Editing a nanobody against a Bacillus Aha1 family protein

The target was an Activator of Hsp90 ATPase 1 family protein from Bacillus.

Target sequence: MIAEIRKLTDGYIVKFERQFPYTAEEVWSVLTENSSFINIDILECQLNSVLEFTWDKDRVRFEIHNEENGTLLLLKEYIHELTDHTPRDVAGWHICLNLFSFVLEGEEKEFSKDEWQQWFEIYKDKIHEVRG

Starting nanobody, numbered sequentially: QVQLQESGGGLVQAGGSLRLSCAASGYIRRTLLMGWYRQAPGKEREFVAAIFFIGVKLYADSVKGRFTISRDNAKNTVYLQMNSLKPEDTAVYYCAAFSAIGFDPDYWGQGTQVTVSS

Backbone model:
């Protein structure tokens, strides 16, 4: 699912939504037990529910919401200033979330440079629209 | 300052093992992927293995089943365990990090030599 991108008073928000037929604990395990935190300060950590951390000058917030037959994962990136790197960063999170599915399902998927390039172009256009 | 520092290279007989380490400095930012490339004499640098922010691991076909990538987040260090080494694994091994997924690495180490004798 493509991200929603919206201008805020003090920057921008990029919001992804993903639904999984897995428990909050399983989703949390992928986030916390397998993730790298190089040059990241944890801003908020609520077990099985919220993980927010710094991302260079910006912030990334994961929220896990229980649903009747699974979970809703939200990824929110709060961006102070749009740069030429922003579309790459957003496309990167999009792909990261797609890989989330394969980790949860126990499946392997070959990583496609063409898929990345396609999402990069899509987000480049969306970022341009929000500026303008 | 050095942003990625490799260690653990050396000379080993075929069938042996080595463990490479790559220590990341605090200067590396927005890192979604870290990994290893290698370059043999007269050849282009080629992908070996990588580990994503969320722990997904990728391997080149030539090393699957023999090499294992891992990391220790407390030490900001990525490892490459190389088993069942062959002479064709002889190369300079470079650590790499991507601040954005999908393209050339933004950060490269200086390289560590691995030599596998027959």
């Amino acid at each position: 699912m493509i991200a929603e991108i919206r201008k805020l008073t003090d920057g921008y928000i990029v919001k992804f939504e993903r639904q999984f037929p897995y428990t909050a604990e399983e989703v949390w395990s992928v986030l916390t037990e397998n993730s790298s935190f190089i040059n990241i300060d944890i801003l908020e950590c609520q077990l099985n529910s919220v993980l927010e951390f710094t991302w260079d000058k910006d912030r990334v917030r994961f929220e896990i919401h229980n649903e009747e037959n699974g979970t809703l994962l939200l990824l929110k990136e709060y961006i102070h200033e749009l740069t030429d790197h922003t579309p790459r960063d957003v496309a990167g999170w999009h792909i990261c979330l797609n890989l989330f599915s394969f980790v949860l399902e126990g499946e392997e998927k070959e990583f496609s440079k063409d898929e990345w390039q396609q999402w990069f172009e899509i987000y480049k256009d969306k970022i341009h629209e929000v500026r303008g | 300052q050095v942003q990625l520092q490799e260690s653990g290279g050396g000379l080993v007989q075929a069938g042996g093992s080595l463990r490479l380490s790559c220590a990341a400095s605090g200067y590396i930012r927005r890192t979604l992927l870290m990994g290893w490339y290698r370059q043999a004499p007269g050849k282009e640098r080629e992908f070996v293995a990588a580990i994503f922010f969320i722990g997904v691991k990728l391997y080149a076909d030539s090393v699957k089943g023999r090499f294992t990538i891992s990391r220790d987040n407390a030490k900001n260090t990525v490892y490459l365990q190389m088993n069942s080494l062959k002479p064709e694994d002889t190369a300079v091994y470079y650590c790499a990090a991507f601040s954005a997924i999908g393209f050339d690495p933004d950060y490269w180490g200086q390289g560590t030599q691995v030599t596998v004798s027959s």

All structures and effects on binding described here were computed rather than measured.

Trial 1 made G102D in the binder's CDR3, where glycine only grazed target F111, K113 and W116. The edit was predicted to be harmless. Aspartate formed a salt bridge with target R88 and rested against W116, but burying its charge may have offset the gain. The starting design remained the baseline.

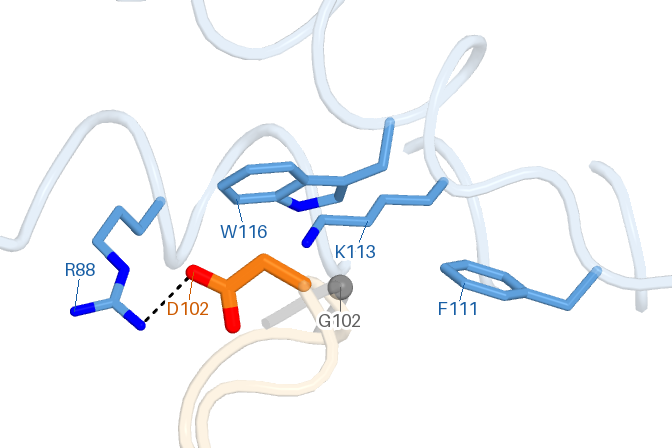
G102D, with the old residue gray, the new one orange, and target R88, F111, K113 and W116 blue. These views use one predicted model apiece and draw its polar contacts as dashes; the discussion ignores those that don't recur across predictions.

Trial 2 tested I54T in CDR2, whose isoleucine lay against target helix residues C96, L99 and F100. It was predicted to be harmful and was dropped. Threonine made only glancing contacts, probably being too small and polar for this hydrophobic patch.

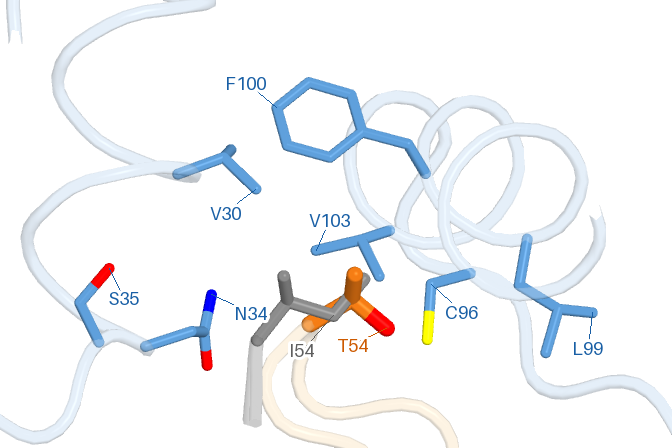
I54T with target C96, L99 and F100.

Trial 3 combined I28H+L32R in CDR1. I28 touched target I38 and hydrogen-bonded through its backbone to N39, while L32 met target W55, G92 and W93. The pair, predicted to be harmful, was discarded. The binder shifted, with histidine against target N39 and arginine against W55, and binder R30 lost salt bridges to target D58 and E77. A charge probably suited the aromatic patch poorly, though neither edit was isolated.

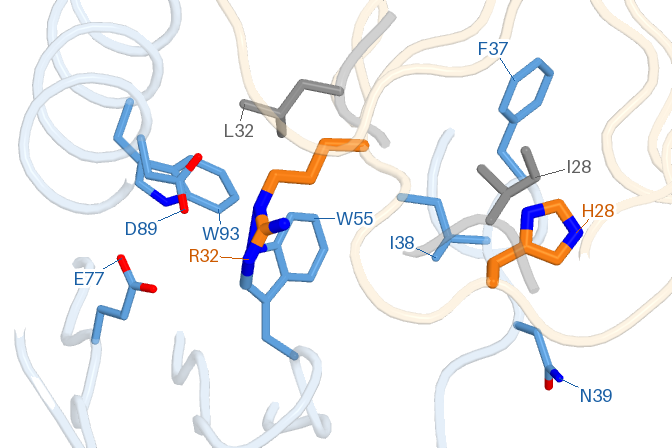
I28H+L32R with target I38, N39, W55 and W93.

Trial 4 introduced F52W in CDR2, where phenylalanine touched target L99. The prediction was that it was harmless, and the baseline stood. The larger ring also reached target I95 and C96, but the added contact brought no clear advantage.

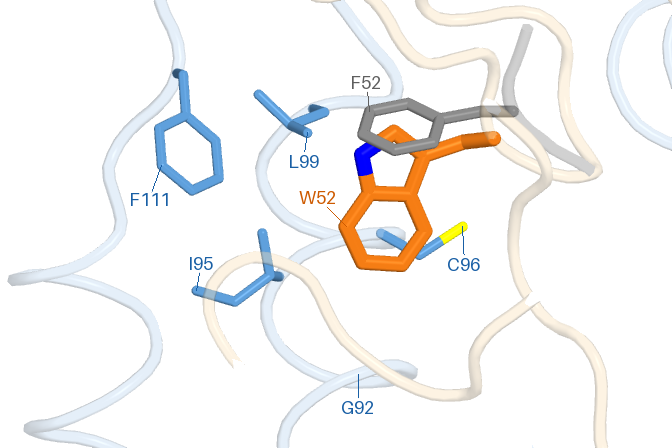
F52W with target I95, C96 and L99.

Trial 5 paired G26T+F52Y. The backbone of G26, in CDR1, hydrogen-bonded to target N39, and F52 leaned on target L99. The pair was predicted to be helpful and became the baseline. Tyrosine kept the L99 contact, while threonine only brushed N39, which now bonded to the backbone of binder S25. The loop may have settled more favorably, but the credit could not be assigned to either edit.

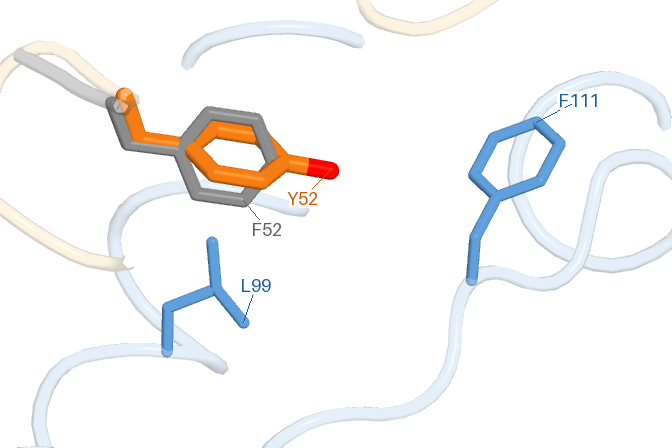
F52Y with target L99 and F111.

Trial 6 applied G55A+S99Y. In CDR2, G55 shared a backbone hydrogen bond with target N34; in CDR3, S99 skimmed target R88, D89 and G92. Predicted to be harmful, the pair was dropped. Alanine met target N34 and tyrosine met H85, but the binder moved, losing its S25 and I28 bonds to target N39. Either larger side chain could have caused crowding.

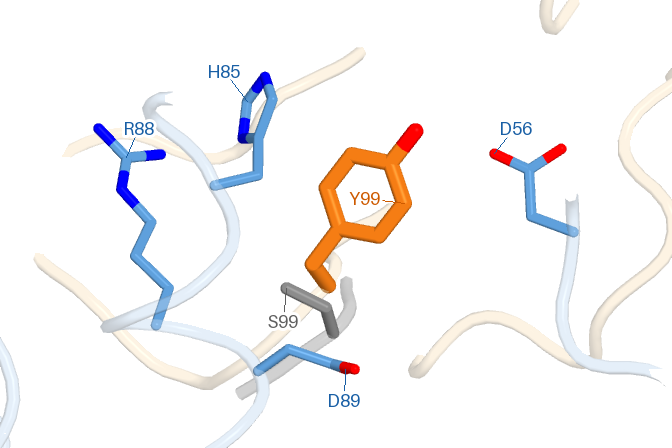
S99Y with target H85, R88 and D89.

Trial 7 tested I28Q, at a CDR1 residue whose backbone bonded to target N39. This was predicted to be harmful and was not kept. Glutamine hardly reached N39, and binder S25 lost its bond there too. Isoleucine probably helped position the loop's backbone.

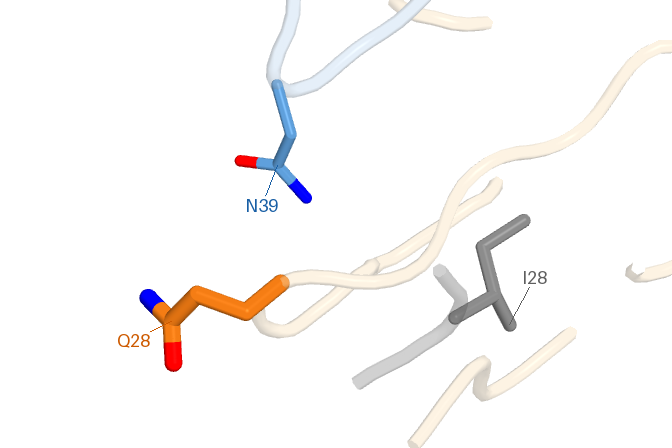
I28Q with target N39, the old binder overlaid on the new pose.

Trial 8 made R29E in CDR1, where arginine lay against target D56. The reversal was predicted to be harmful and was rejected. Glutamate put a negative charge beside that aspartate, making repulsion the likely cause.

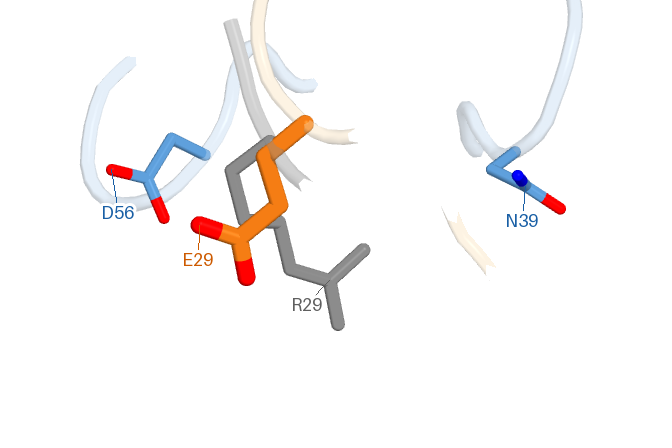
R29E with target N39 and D56.

Trial 9 combined G55L+S99N, replacing the glycine bonded to target N34 and the serine near target R88, D89 and G92. The pair was predicted to be very harmful and was discarded. The binder could not be placed reliably, leaving no contacts to interpret. As in trial 6, one or both sites may have needed a small residue.

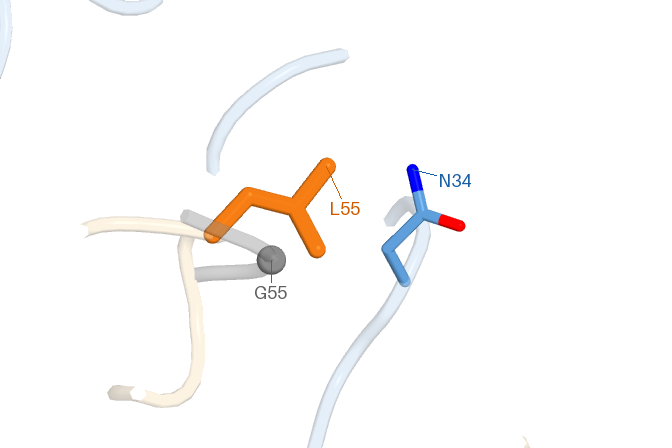
G55L with target N34.

Trial 10 introduced D106H in CDR3, where aspartate formed a salt bridge with target R88. It was predicted to be strongly harmful and was dropped. No dependable binding arrangement emerged, and losing the charge pair was a plausible reason.

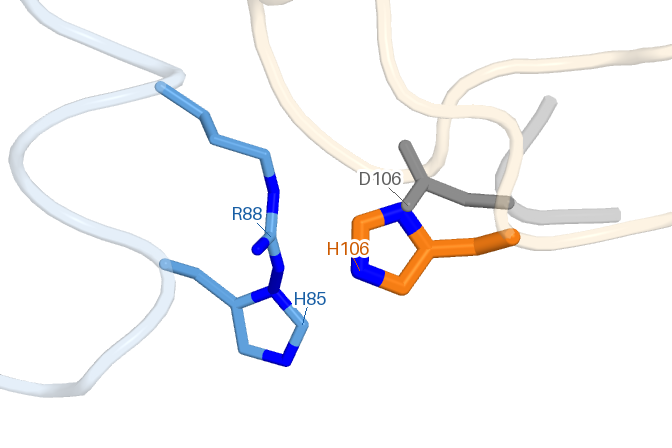
D106H with target H85 and R88.

Trial 11 tried D106E at the same partner of target R88. Predicted to be harmful, it was set aside. Glutamate kept the charge but held no stable contact with the target. Both replacements together suggested that aspartate's length mattered along with its charge.

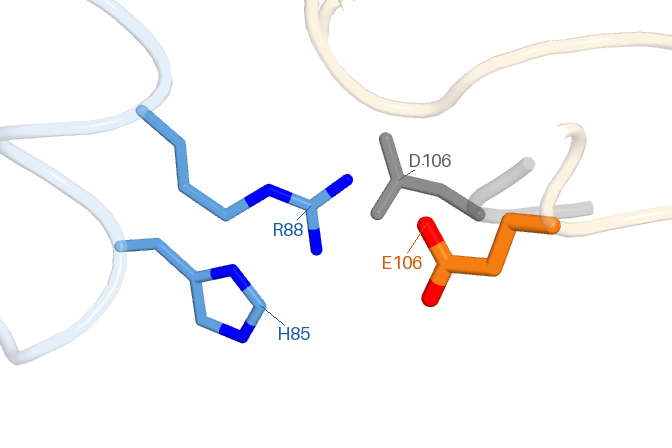
D106E with target H85 and R88.

Trial 12 made R30Y in CDR1. Arginine rested on target W55 and D56 and formed salt bridges with D56, D58, E77 and D89. The edit was predicted to be harmful and was rejected. Tyrosine merely grazed D56 and D89, its neutral ring presumably unable to satisfy this acidic cluster.

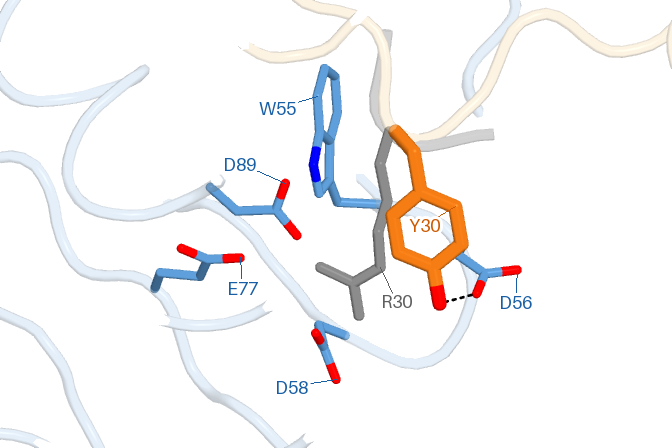
R30Y with target W55, D56, D58, E77 and D89.

Trial 13 tested F53I in CDR2. The phenylalanine touched target S35, S36, F37, W93 and the target's own F53, and shared a backbone hydrogen bond with S36. The edit was predicted to be helpful and joined the baseline. Isoleucine kept that bond and the aromatic neighbors and added target W55, while binder K64 gained a salt bridge to target E108. A compact, branched side chain may have fitted better among the rings.

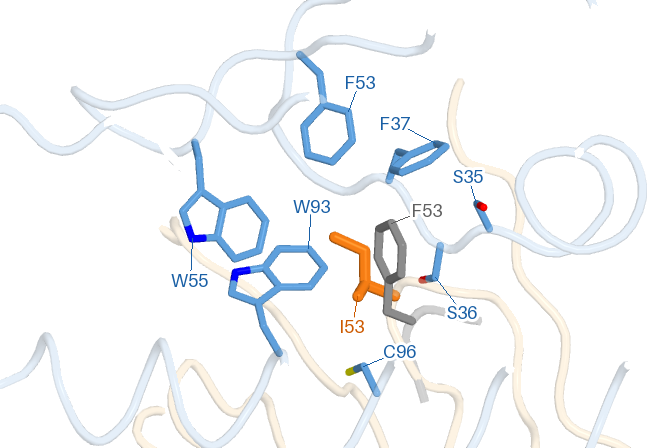
Binder F53I with target S36, F37, F53, W55 and W93.

Trial 14 introduced I54L, where isoleucine sat against target C96 and F100. It was predicted to be harmful and was dropped. Leucine additionally reached target F62 and L97, but the binder shifted and its R30 lost target W55 and E77. Together with I54T, this suggested a need for isoleucine's shape as well as its hydrophobicity.

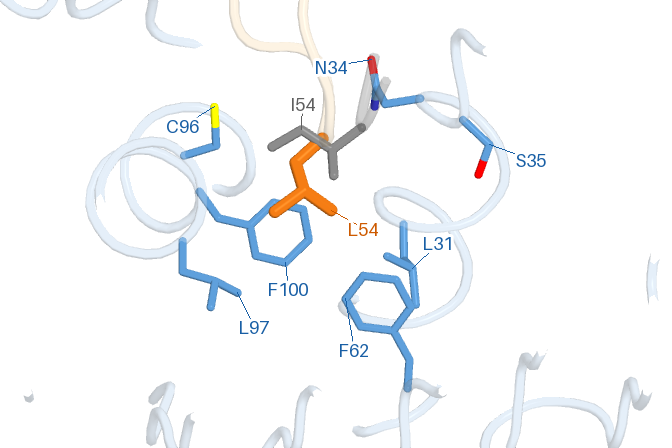
I54L with target F62, C96, L97 and F100.

Trial 15 made L58I at a CDR2 position that had no lasting target contact in this baseline. The swap was predicted to be harmless and was not carried forward. Isoleucine only brushed target K109, so the site was probably too peripheral for branching to matter.

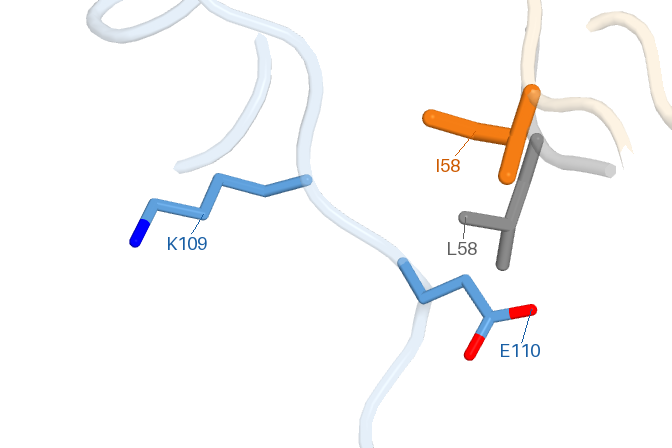
L58I with target K109 and E110.

Trial 16 paired I28N+D104N. The I28 backbone bonded to target N39, while D104 in CDR3 had no stable target partner. The pair was predicted to be very harmful and was discarded. Neither asparagine held a contact, and binder N76 lost its bond to the backbone of target N39. A disturbed CDR1 would have matched trial 7, though D104N may also have contributed.

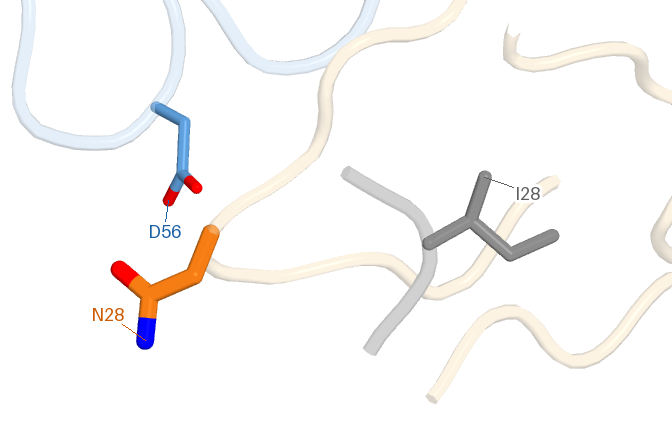
I28N with target D56, the old binder overlaid on the new pose.

Trial 17 combined I53L+F103D. I53 bonded to target S36 and sat among target F37, F53, W55 and W93; F103, in CDR3, lay against target R88, W116 and F120. Predicted to be strongly harmful, the pair was rejected. Leucine kept most of its neighbors, whereas aspartate retained none. Losing the aromatic ring seemed the likelier cause, although the edits were not separated.

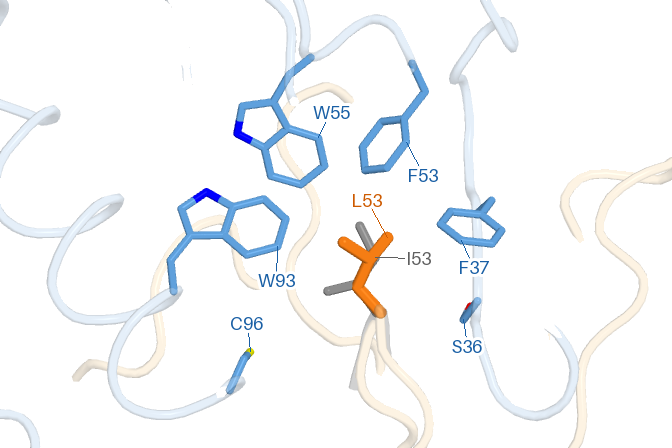
I53L with target S36, F37, F53, W55 and W93.

Trial 18 tested V56S in CDR2, where valine touched target L99 and V103. It was predicted to be very helpful and was kept. Serine only skimmed those residues, but binder T31 gained contact with target I38, binder I53 reached target C96, and framework R71 hydrogen-bonded to the backbone of target T32. The local contacts did not explain the gain; a smaller residue may have let the binder seat better elsewhere.

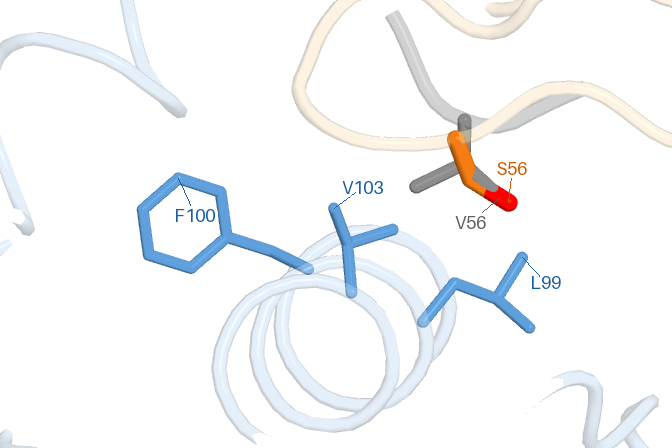
V56S with target L99, F100 and V103.

The best design carried G26T+F52Y+F53I+V56S and was predicted to bind far better than the start.

Final sequence: QVQLQESGGGLVQAGGSLRLSCAASTYIRRTLLMGWYRQAPGKEREFVAAIYIIGSKLYADSVKGRFTISRDNAKNTVYLQMNSLKPEDTAVYYCAAFSAIGFDPDYWGQGTQVTVSS

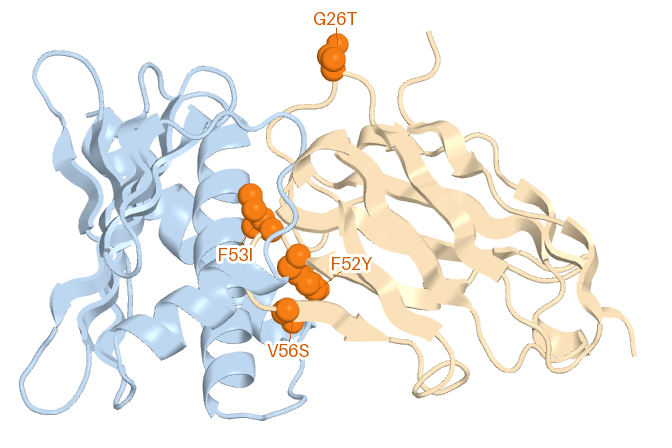
The final complex, with the target pale blue, the binder pale orange and the changed side chains as orange spheres.

The predictions favored a binder with a closely fitted hydrophobic center: L32 and I53 against target W55 and W93, I54 against target C96 and F100, and an aromatic residue at 52 beside target L99. Around it, they favored arginine at 30 in the target's acidic cluster, aspartate at 106 for target R88, and probably an aromatic residue at 103 against target W116 and F120. Isoleucine at 28 appeared to support backbone bonds to target N39, and serine was preferred to valine at 56.

The predictions disfavored a negative charge at binder position 29, polar replacements at 28, threonine or leucine at 54, and enlarging 55 and 99 together. Extra contacts at an edited site were a poor guide to predicted binding when the binder shifted and R30 lost its partners.